# Replacements in a nanobody modelled against a NIPSNAP family protein

The target was a NIPSNAP family protein from Enterobacterales: MPNVIEVLQYTLNPGTGDAFHSVMKCQSVPLHTSCGINVLRFGNSLHDNDNYYLVREFENLAKMEAVLAQFYADSRWREGPRSEIISMIQESHRVVMSGDLPIA

The starting nanobody, numbered sequentially rather than by an antibody scheme, was: QVQLQESGGGLVQAGGSLRLSCTTSGLTFSIEQLSWFRQAPGEEREFVGAIGVYFGNTDYADSVKGRFTISRDNAKNTFYLQMNSLKTEDTAVYYCAASLKYRPIPTDNQDYWGQGTQVTVSS

Predicted structure:
Amino acid sequence: MPNVIEVLQYTLNPGTGDAFHSVMKCQSVPLHTSCGINVLRFGNSLHDNDNYYLVREFENLAKMEAVLAQFYADSRWREGPRSEIISMIQESHRVVMSGDLPIA
Amino acid sequence: QVQLQESGGGLVQAGGSLRLSCTTSGLTFSIEQLSWFRQAPGEEREFVGAIGVYFGNTDYADSVKGRFTISRDNAKNTFYLQMNSLKTEDTAVYYCAASLKYRPIPTDNQDYWGQGTQVTVSS
């Protein structure tokens, strides 16, 4: 069974791209790693600093849903980076794809 | 394909309480935000409240803040609108809606809508 790749895109409030990345790099992503969540890539878009991506990998769709629900309910996230992260997001969207798809 | 079904509407006296339910089915993991809207006869549909699916943050229209509460039961694919201290001006058809995008201030441009459930508040 193939793994799944989740690609999150965040449109950030204007001018918040660097602050958002600081929270992601210093708090949110390290917490993901400590919870066993595989973050493949994250960062500001090269053409728009206030457009941000987060790419995560999971064993399957059921595990993705369960692991993310647990992660965002964890007190370390809720009492840590949550408030600052939410304050900077204007919009978010995600795509979930098979990890076995070929790269063209 | 996301399908939404409201339930729990009815007649209630002013000052009373009512809980609406919205059951989601289909590709529900794709939903980023769940919202309640309402429409009184002859009026435009108005935002009531919303919950972010992953972050769990809630936002409410000023007219209902402190009286209405949104909650979610992920195991049952259902979210709720608990309405307390109801007023006659709360009389409307209530709709649940789902968006594939998260926005702190939801718009009427939702991806999926339920059929609506009538709430009537009598004086």
């Amino acid at each position: 069974m193939p793994n799944v790749i989740e690609v999150l895109q965040y449109t950030l409030n204007p001018g918040t791209g660097d602050a958002f990345h600081s929270v992601m790099k210093c708090q949110s992503v390290p917490l993901h790693t400590s919870c066993g969540i595989n973050v493949l890539r994250f960062g500001n878009s090269l053409h728009d600093n206030d457009n941000y991506y987060l790419v995560r990998e999971f064993e399957n769709l059921a595990k993705m849903e369960a692991v993310l629900a647990q992660f965002y309910a964890d007190s370390r996230w809720r009492e840590g980076p949550r408030s600052e992260i939410i304050s900077m997001i204007q919009e978010s969207h995600r795509v979930v794809m098979s990890g076995d798809l070929p790269i063209a | 394909q996301v399908q939404l079904q409201e339930s729990g509407g009815g007649l209630v006296q002013a000052g009373g309480s009512l809980r609406l339910s919205c059951t989601t089915s289909g590709l529900t993991f794709s939903i980023e935000q769940l919202s309640w809207f309402r429409q009184a006869p002859g009026e435009e549909r108005e935002f009531v409240g919303a919950i972010g699916v992953y972050f769990g943050n809630t936002d409410y229209a000023d007219s209902v803040k402190g009286r209405f509460t949104i909650s979610r039961d992920n195991a049952k694919n259902t979210f709720y609108l608990q309405m307390n201290s109801l007023k006659t001006e709360d009389t409307a058809v209530y709709y649940c809606a789902a968006s594939l995008k998260y926005r702190p201030i939801p718009t009427d441009n939702q991806d999926y809508w339920g059929q609506g459930t009538q709430v009537t508040v009598s004086s």

Every structure and change in binding described here was predicted by computation, not measured.

## F55L

In the starting nanobody, the first template, Phe55 of CDR2 sat against the target's Tyr72, Trp77, Ile86 and Ile89, its backbone hydrogen bonded to Arg82. Replacement with leucine was predicted to be damaging. The mutant could not be placed reliably on the target. Leucine is hydrophobic too, but probably cannot reproduce the broad, flat contact of a ring.

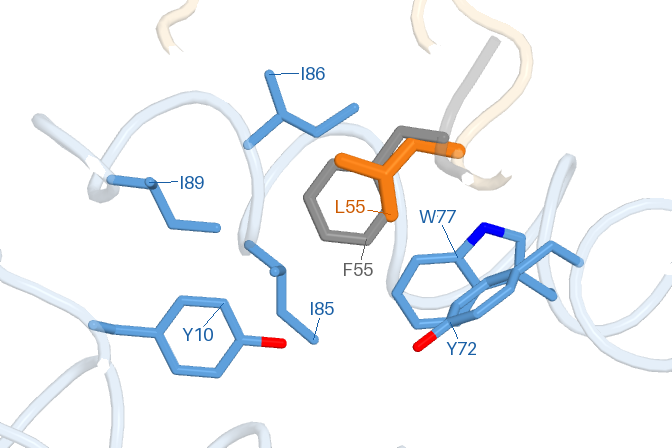
F55L beside target Tyr72, Trp77, Ile86 and Ile89, with the old side chain gray, the new one orange and target residues blue. The close-ups each come from a single predicted structure, whose polar contacts are dashed; the text follows the consensus of the predictions, so the two can differ.

## F55I+K101N+Y102S+R103Y

This mutant altered Phe55 and three CDR3 residues. Lys101 and Arg103 had formed salt bridges with target Glu91, while Tyr102 touched Ile89 and paired its backbone with Ser92. Predicted binding weakened greatly, and no convincing complex emerged. Two charges and two rings were removed together, so no single loss could be blamed.

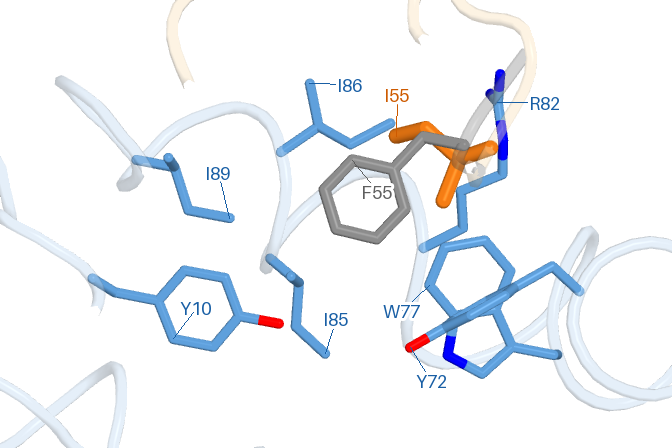
F55I overlaid on the template's pose, near target Tyr72, Trp77, Ile86 and Ile89.

## S30E+Y54I+F55Y+Y102Q

Besides Phe55 and Tyr102, this mutant changed Ser30, which grazed target Arg94, and Tyr54, which lay against Leu68, Tyr72 and Arg94 and hydrogen bonded to that arginine. The modelled interface deteriorated, leaving the binding mode uncertain. Losing the rings at 54 and 102 may have cost packing, although the replacements were not separated.

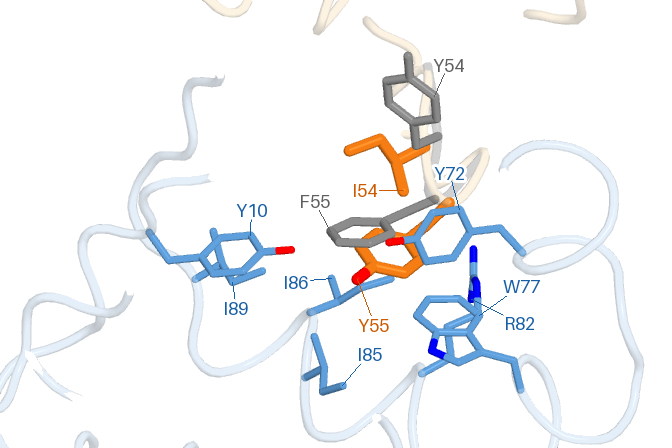
F55Y and Y54I overlaid on the template's pose, near target Tyr72, Trp77 and Ile86.

## R103G

The binder's Arg103 both lay against target Glu91 and paired with its charge. Glycine here was predicted to weaken binding, and the mutant had no dependable placement. Lys101 alone apparently could not compensate, though glycine may also have loosened the loop.

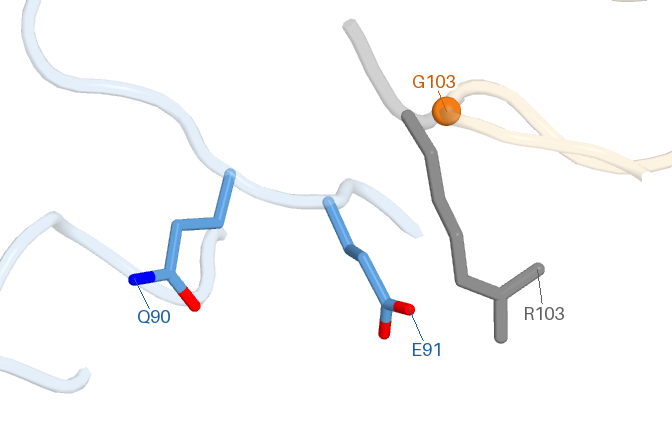
R103G beside target Gln90 and Glu91.

## Y102W

Tyr102 contributed a side-chain contact with target Ile89 and a main-chain hydrogen bond with Ser92. Tryptophan was predicted to be advantageous, and this mutant became the template. Trp102 kept both interactions and also reached Ile86, while the backbone of binder Gly56 gained a hydrogen bond to target Arg82. The larger ring probably covered the two isoleucines more fully.

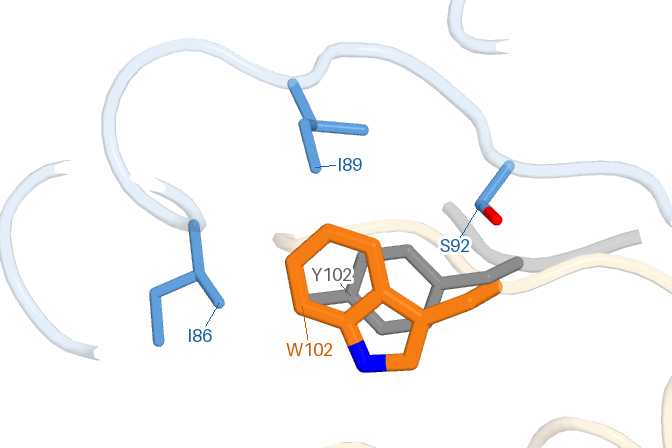
Y102W with target Ile86, Ile89 and Ser92.

## F29R+N57W+K101Y+R103N

In the new template, Phe29 of CDR1 touched target Leu61, Met64, Glu65 and Val96, with a backbone hydrogen bond to Arg94. Asn57 rested on Ile86, and Lys101 and Arg103 engaged Glu91. Replacing all four was predicted to be severely damaging, and no trustworthy arrangement was found. Plausibly, the mostly nonpolar patch disfavored arginine, and Glu91 missed its two partners.

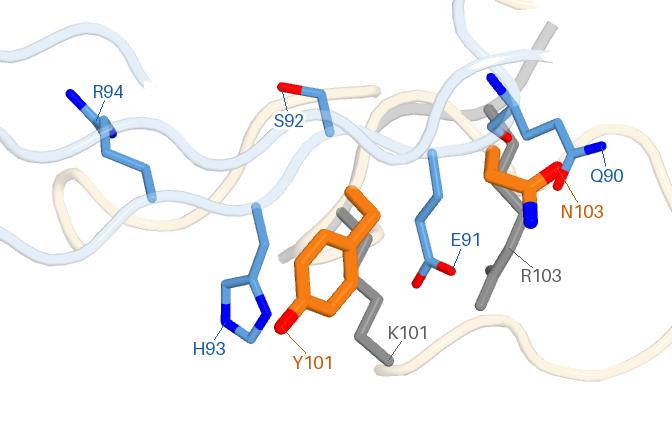
K101Y and R103N overlaid on the template's pose, near target Glu91 and His93.

## Y54L+G56E+N57F+W102S

These replacements involved Tyr54 against target Leu68, Tyr72 and Arg94, Gly56 at Arg82, Asn57 on Ile86, and Trp102 over Ile86 and Ile89. The modelled interface deteriorated sharply, with the nanobody's position unresolved. Two large rings were lost, and replacing glycine may have strained CDR2, but their separate costs remained unknown.

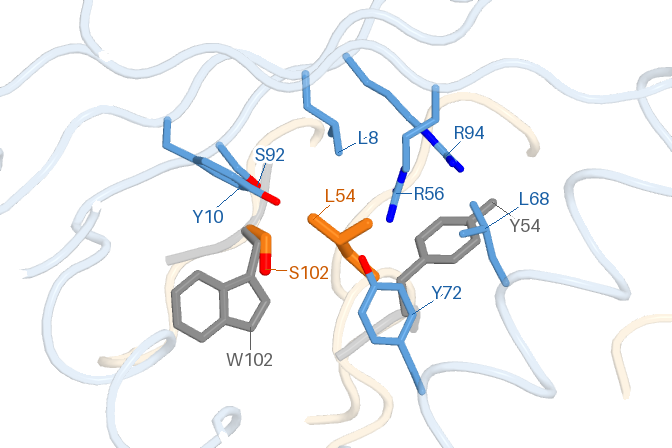
Y54L and W102S near target Leu68, Tyr72, Ser92 and Arg94.

## F55V

Phe55 still occupied the target's hydrophobic cluster, its backbone now hydrogen bonded to both Trp77 and Arg82. Valine was predicted to weaken binding drastically, and the model offered no reliable contacts. Taken with the leucine mutant, this suggested that the site needed size and shape as well as hydrophobicity.

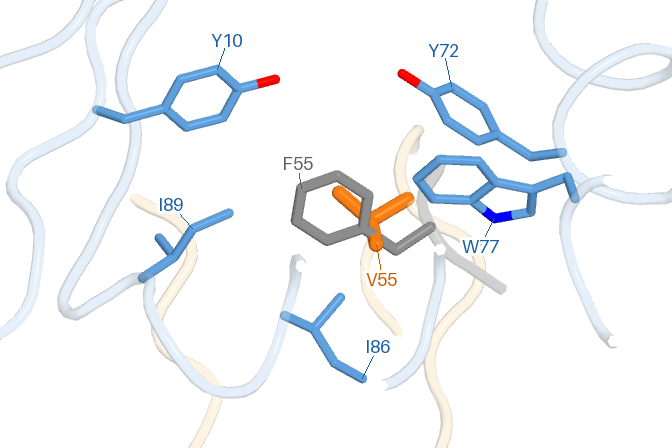
F55V among target Tyr72, Trp77, Ile86 and Ile89.

## Y54E

Tyr54 spanned target Leu68, Tyr72 and Arg94, hydrogen bonding to the last. Replacement with glutamate was predicted to be damaging. Glu54 touched target Leu8 and Tyr72, hydrogen bonded to Tyr72 and formed a salt bridge with Arg56, but no longer engaged Leu68 or Arg94. The new ion pair presumably did not repay the lost ring packing and the cost of stripping water from a carboxylate.

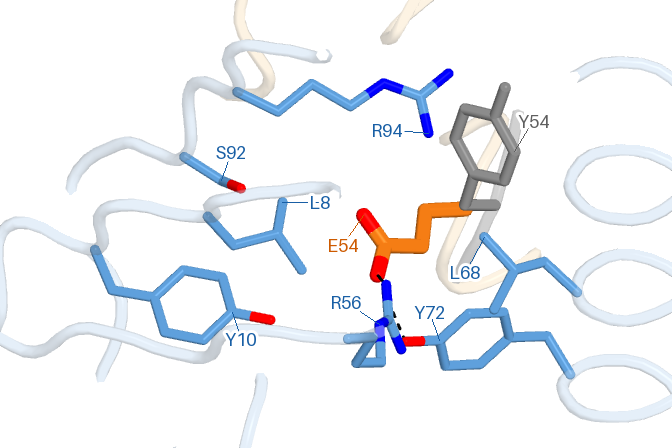
Y54E with target Leu8, Arg56, Leu68, Tyr72 and Arg94.

## K101G

Lys101 lay along target Glu91 and His93 and formed a salt bridge with the glutamate. With glycine in its place, predicted binding fell steeply and no definite orientation emerged. As at 103, the loss of charge, packing and backbone restraint could all have contributed.

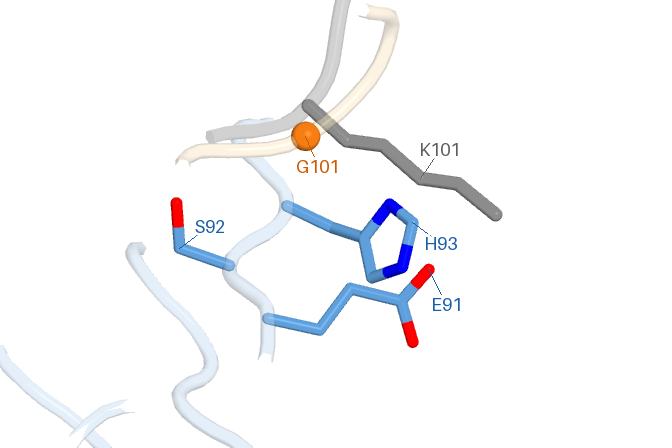
K101G beside target Glu91, Ser92 and His93.

## N57V

The binder's Asn57 held a polar amide against target Ile86. With valine, the modelled interface improved, and the mutant was carried forward. The backbone hydrogen bond to target Arg82 passed from Gly56 to Val57, and Tyr54 gained contact with Ala69. Val57 showed no steady packing on Ile86 at this stage, so a slight resettling of CDR2 was a likelier explanation than direct hydrophobic contact.

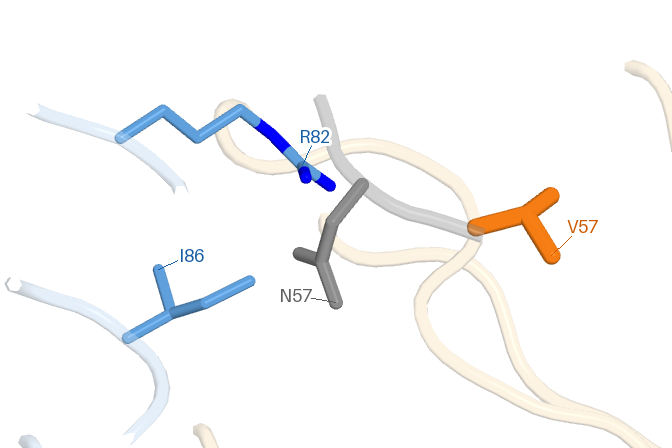
N57V near target Arg82 and Ile86.

## Y54V+F55I+T58I+R103H

Here the replaced residues were Tyr54 and Phe55, flanking target Tyr72, Thr58, which only brushed Arg82 and Ile86, and Arg103, paired with Glu91. The combination was predicted to be highly damaging and gave no credible complex. Branched aliphatic groups probably substituted poorly for the rings, and histidine, usually neutral, for arginine.

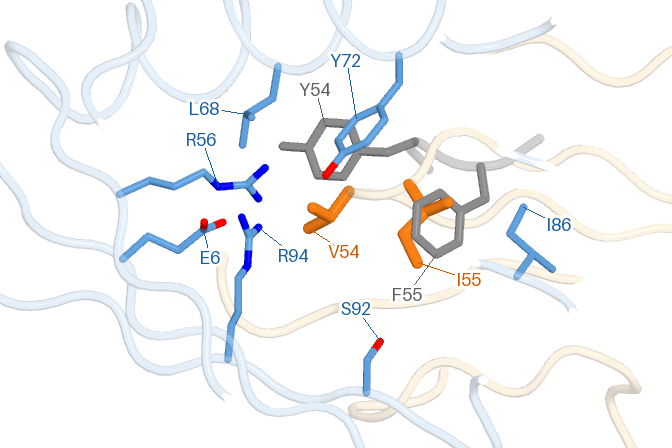
F55I and Y54V near target Leu68, Tyr72, Ile86 and Arg94.

## Y54V+F55Y+K101N+W102V

This mutant changed the three rings lying on the target's Leu68, Tyr72, Trp77, Ile86 and Ile89, together with the lysine facing Glu91. Modelled binding weakened markedly, and the placement was unreliable. Lost packing and a lost charge were both plausible causes, and the added hydroxyl at 55 could not be judged separately.

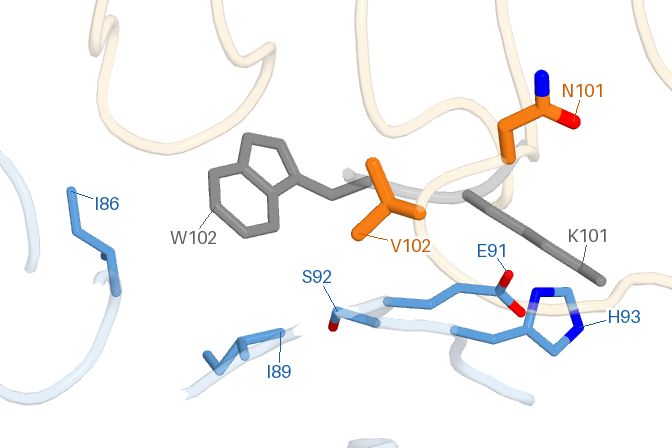
W102V and K101N overlaid on the template's pose, near target Ile86, Ile89 and Glu91.

## P104K

Pro104 of CDR3 touched only target Gln90. Lysine was predicted to strengthen binding, giving the next template. Lys104 kept that contact, added a main-chain hydrogen bond with Gln90, and hydrogen bonded to the backbone of Ile86, Ser87 and Ile89. Trp102 gained packing on Glu91 as Lys101 lost it, though the salt bridge survived. Lysine probably suited this spot because its ammonium group can cap the carbonyls exposed where a helix ends, and because, unlike proline, it has a backbone NH to donate.

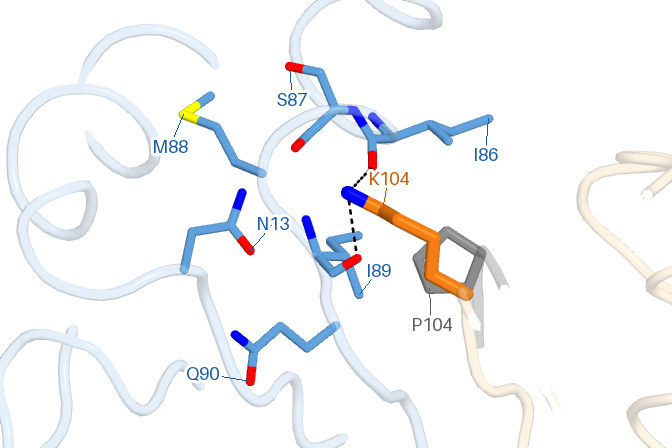
P104K with target Ile86, Ser87, Ile89 and Gln90.

## I105T

The neighboring Ile105 made no persistent contact with the target. Threonine was predicted to be tolerated, with essentially no change, and the template kept isoleucine. Thr105 also stayed clear of the target, which probably explained the indifference.

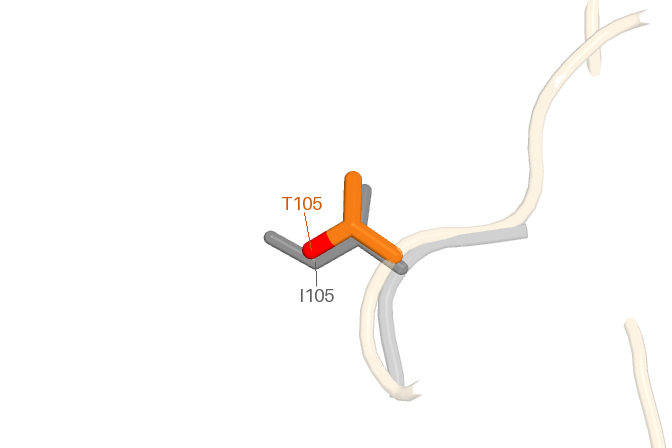
I105T, with no target residue near enough to be drawn.

## F29P+F55W+R103Q+K104Y

In the template, Phe29 touched target Leu61, Phe55 filled the hydrophobic cluster, Arg103 paired with Glu91, and Lys104 bonded to the backbone around Ile89. On replacing them, the modelled interface deteriorated severely and no clear binding mode remained. Both positive charges were gone, proline may have distorted CDR1, and tryptophan may have crowded the cluster.

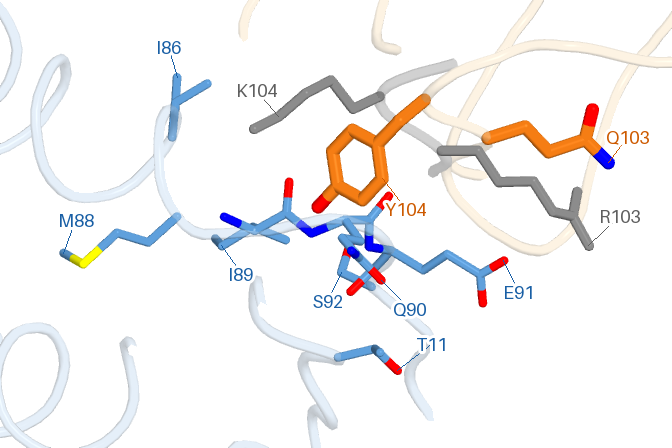
K104Y and R103Q overlaid on the template's pose, near target Ile89, Gln90 and Glu91.

## E32Q+L100E+D108R+Q110A

The binder's Glu32 formed a salt bridge with target Arg94, Leu100 skimmed His93, and Asp108 and Gln110 had no lasting target contacts. Together, these replacements were predicted to be advantageous, and all four entered the template. Gln32 stayed against Arg94 without the salt bridge, Glu100 lightly touched Ser92, His93 and Arg94, and Arg108 and Ala110 remained outside the interface. Binder Phe29 picked up Val96, while Lys104 lost its packing on Gln90. These contacts did not explain the gain, nor could any one replacement be credited.

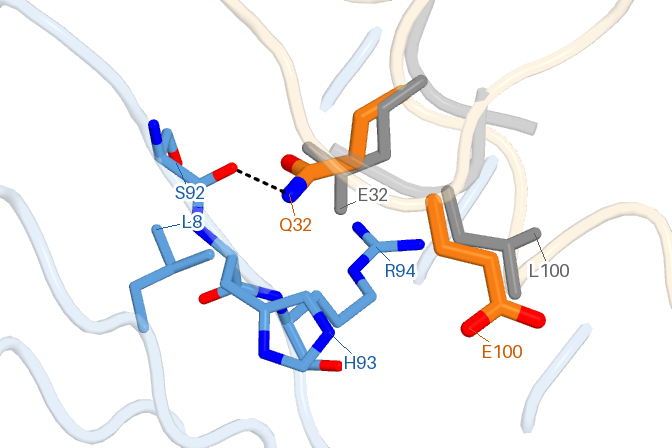
E32Q and L100E near target Ser92, His93 and Arg94.

## Q32H+F55Y+W102F+K104D

Gln32 rested on target Arg94, Phe55 sat in its cluster, Trp102 covered Ile89, Glu91 and Ser92, and Lys104 supplied hydrogen bonds to the target backbone. This mutant was predicted to bind much more weakly and could not be positioned with any certainty. Aspartate cannot donate side-chain hydrogen bonds to carbonyls and would tend to repel them, although the other replacements may have shared the cost.

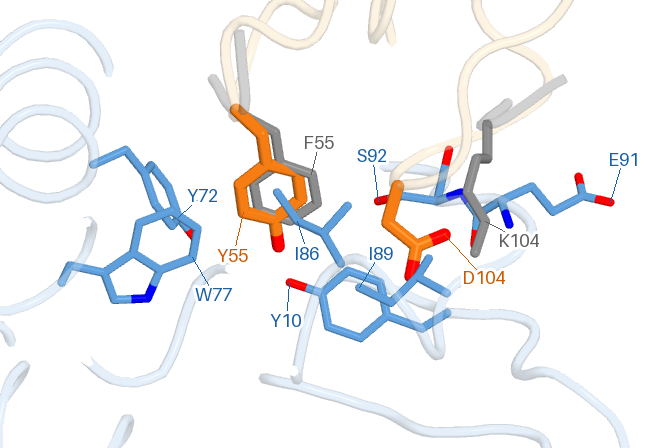
F55Y and K104D overlaid on the template's pose, near target Tyr72, Trp77, Ile86 and Ile89.

## The resulting design and the target's preferences

The best design carried E32Q+N57V+L100E+Y102W+P104K+D108R+Q110A. It was predicted to bind far better than the starting nanobody, with a confidently modelled interface in which Val57 now touched target Ile86.

Its sequence was: QVQLQESGGGLVQAGGSLRLSCTTSGLTFSIQQLSWFRQAPGEEREFVGAIGVYFGVTDYADSVKGRFTISRDNAKNTFYLQMNSLKTEDTAVYYCAASEKWRKIPTRNADYWGQGTQVTVSS

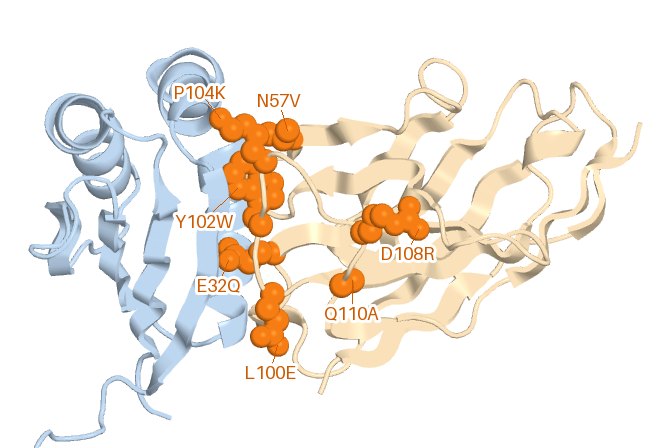
The whole final complex, with the target pale blue, the binder pale orange and side chains differing from the start as orange spheres.

The predictions favored aromatic side chains on the target's hydrophobic surface: Tyr54 against Leu68, Tyr72 and Arg94, Phe55 among Tyr72, Trp77, Ile86 and Ile89, and tryptophan over tyrosine at 102, beside Ile89 and paired through its backbone with Ser92. Valine was preferred to asparagine at 57. Phe29 stayed against target Leu61, though it was never replaced alone.

In CDR3 they favored positive side chains, with Lys101 and Arg103 facing target Glu91, and Lys104 reaching the backbone of Ile86, Ser87 and Ile89. The salt bridge from binder position 32 to Arg94 was dispensable, at least alongside the accompanying replacements, and position 105 accepted threonine.

The predictions argued against smaller aliphatic residues at 55, glutamate at 54 even with a new salt bridge, and glycine at 101 or 103. Every mutant that replaced several of these anchors at once fared worse, so the favored course was to keep the rings and charges and add contacts around them.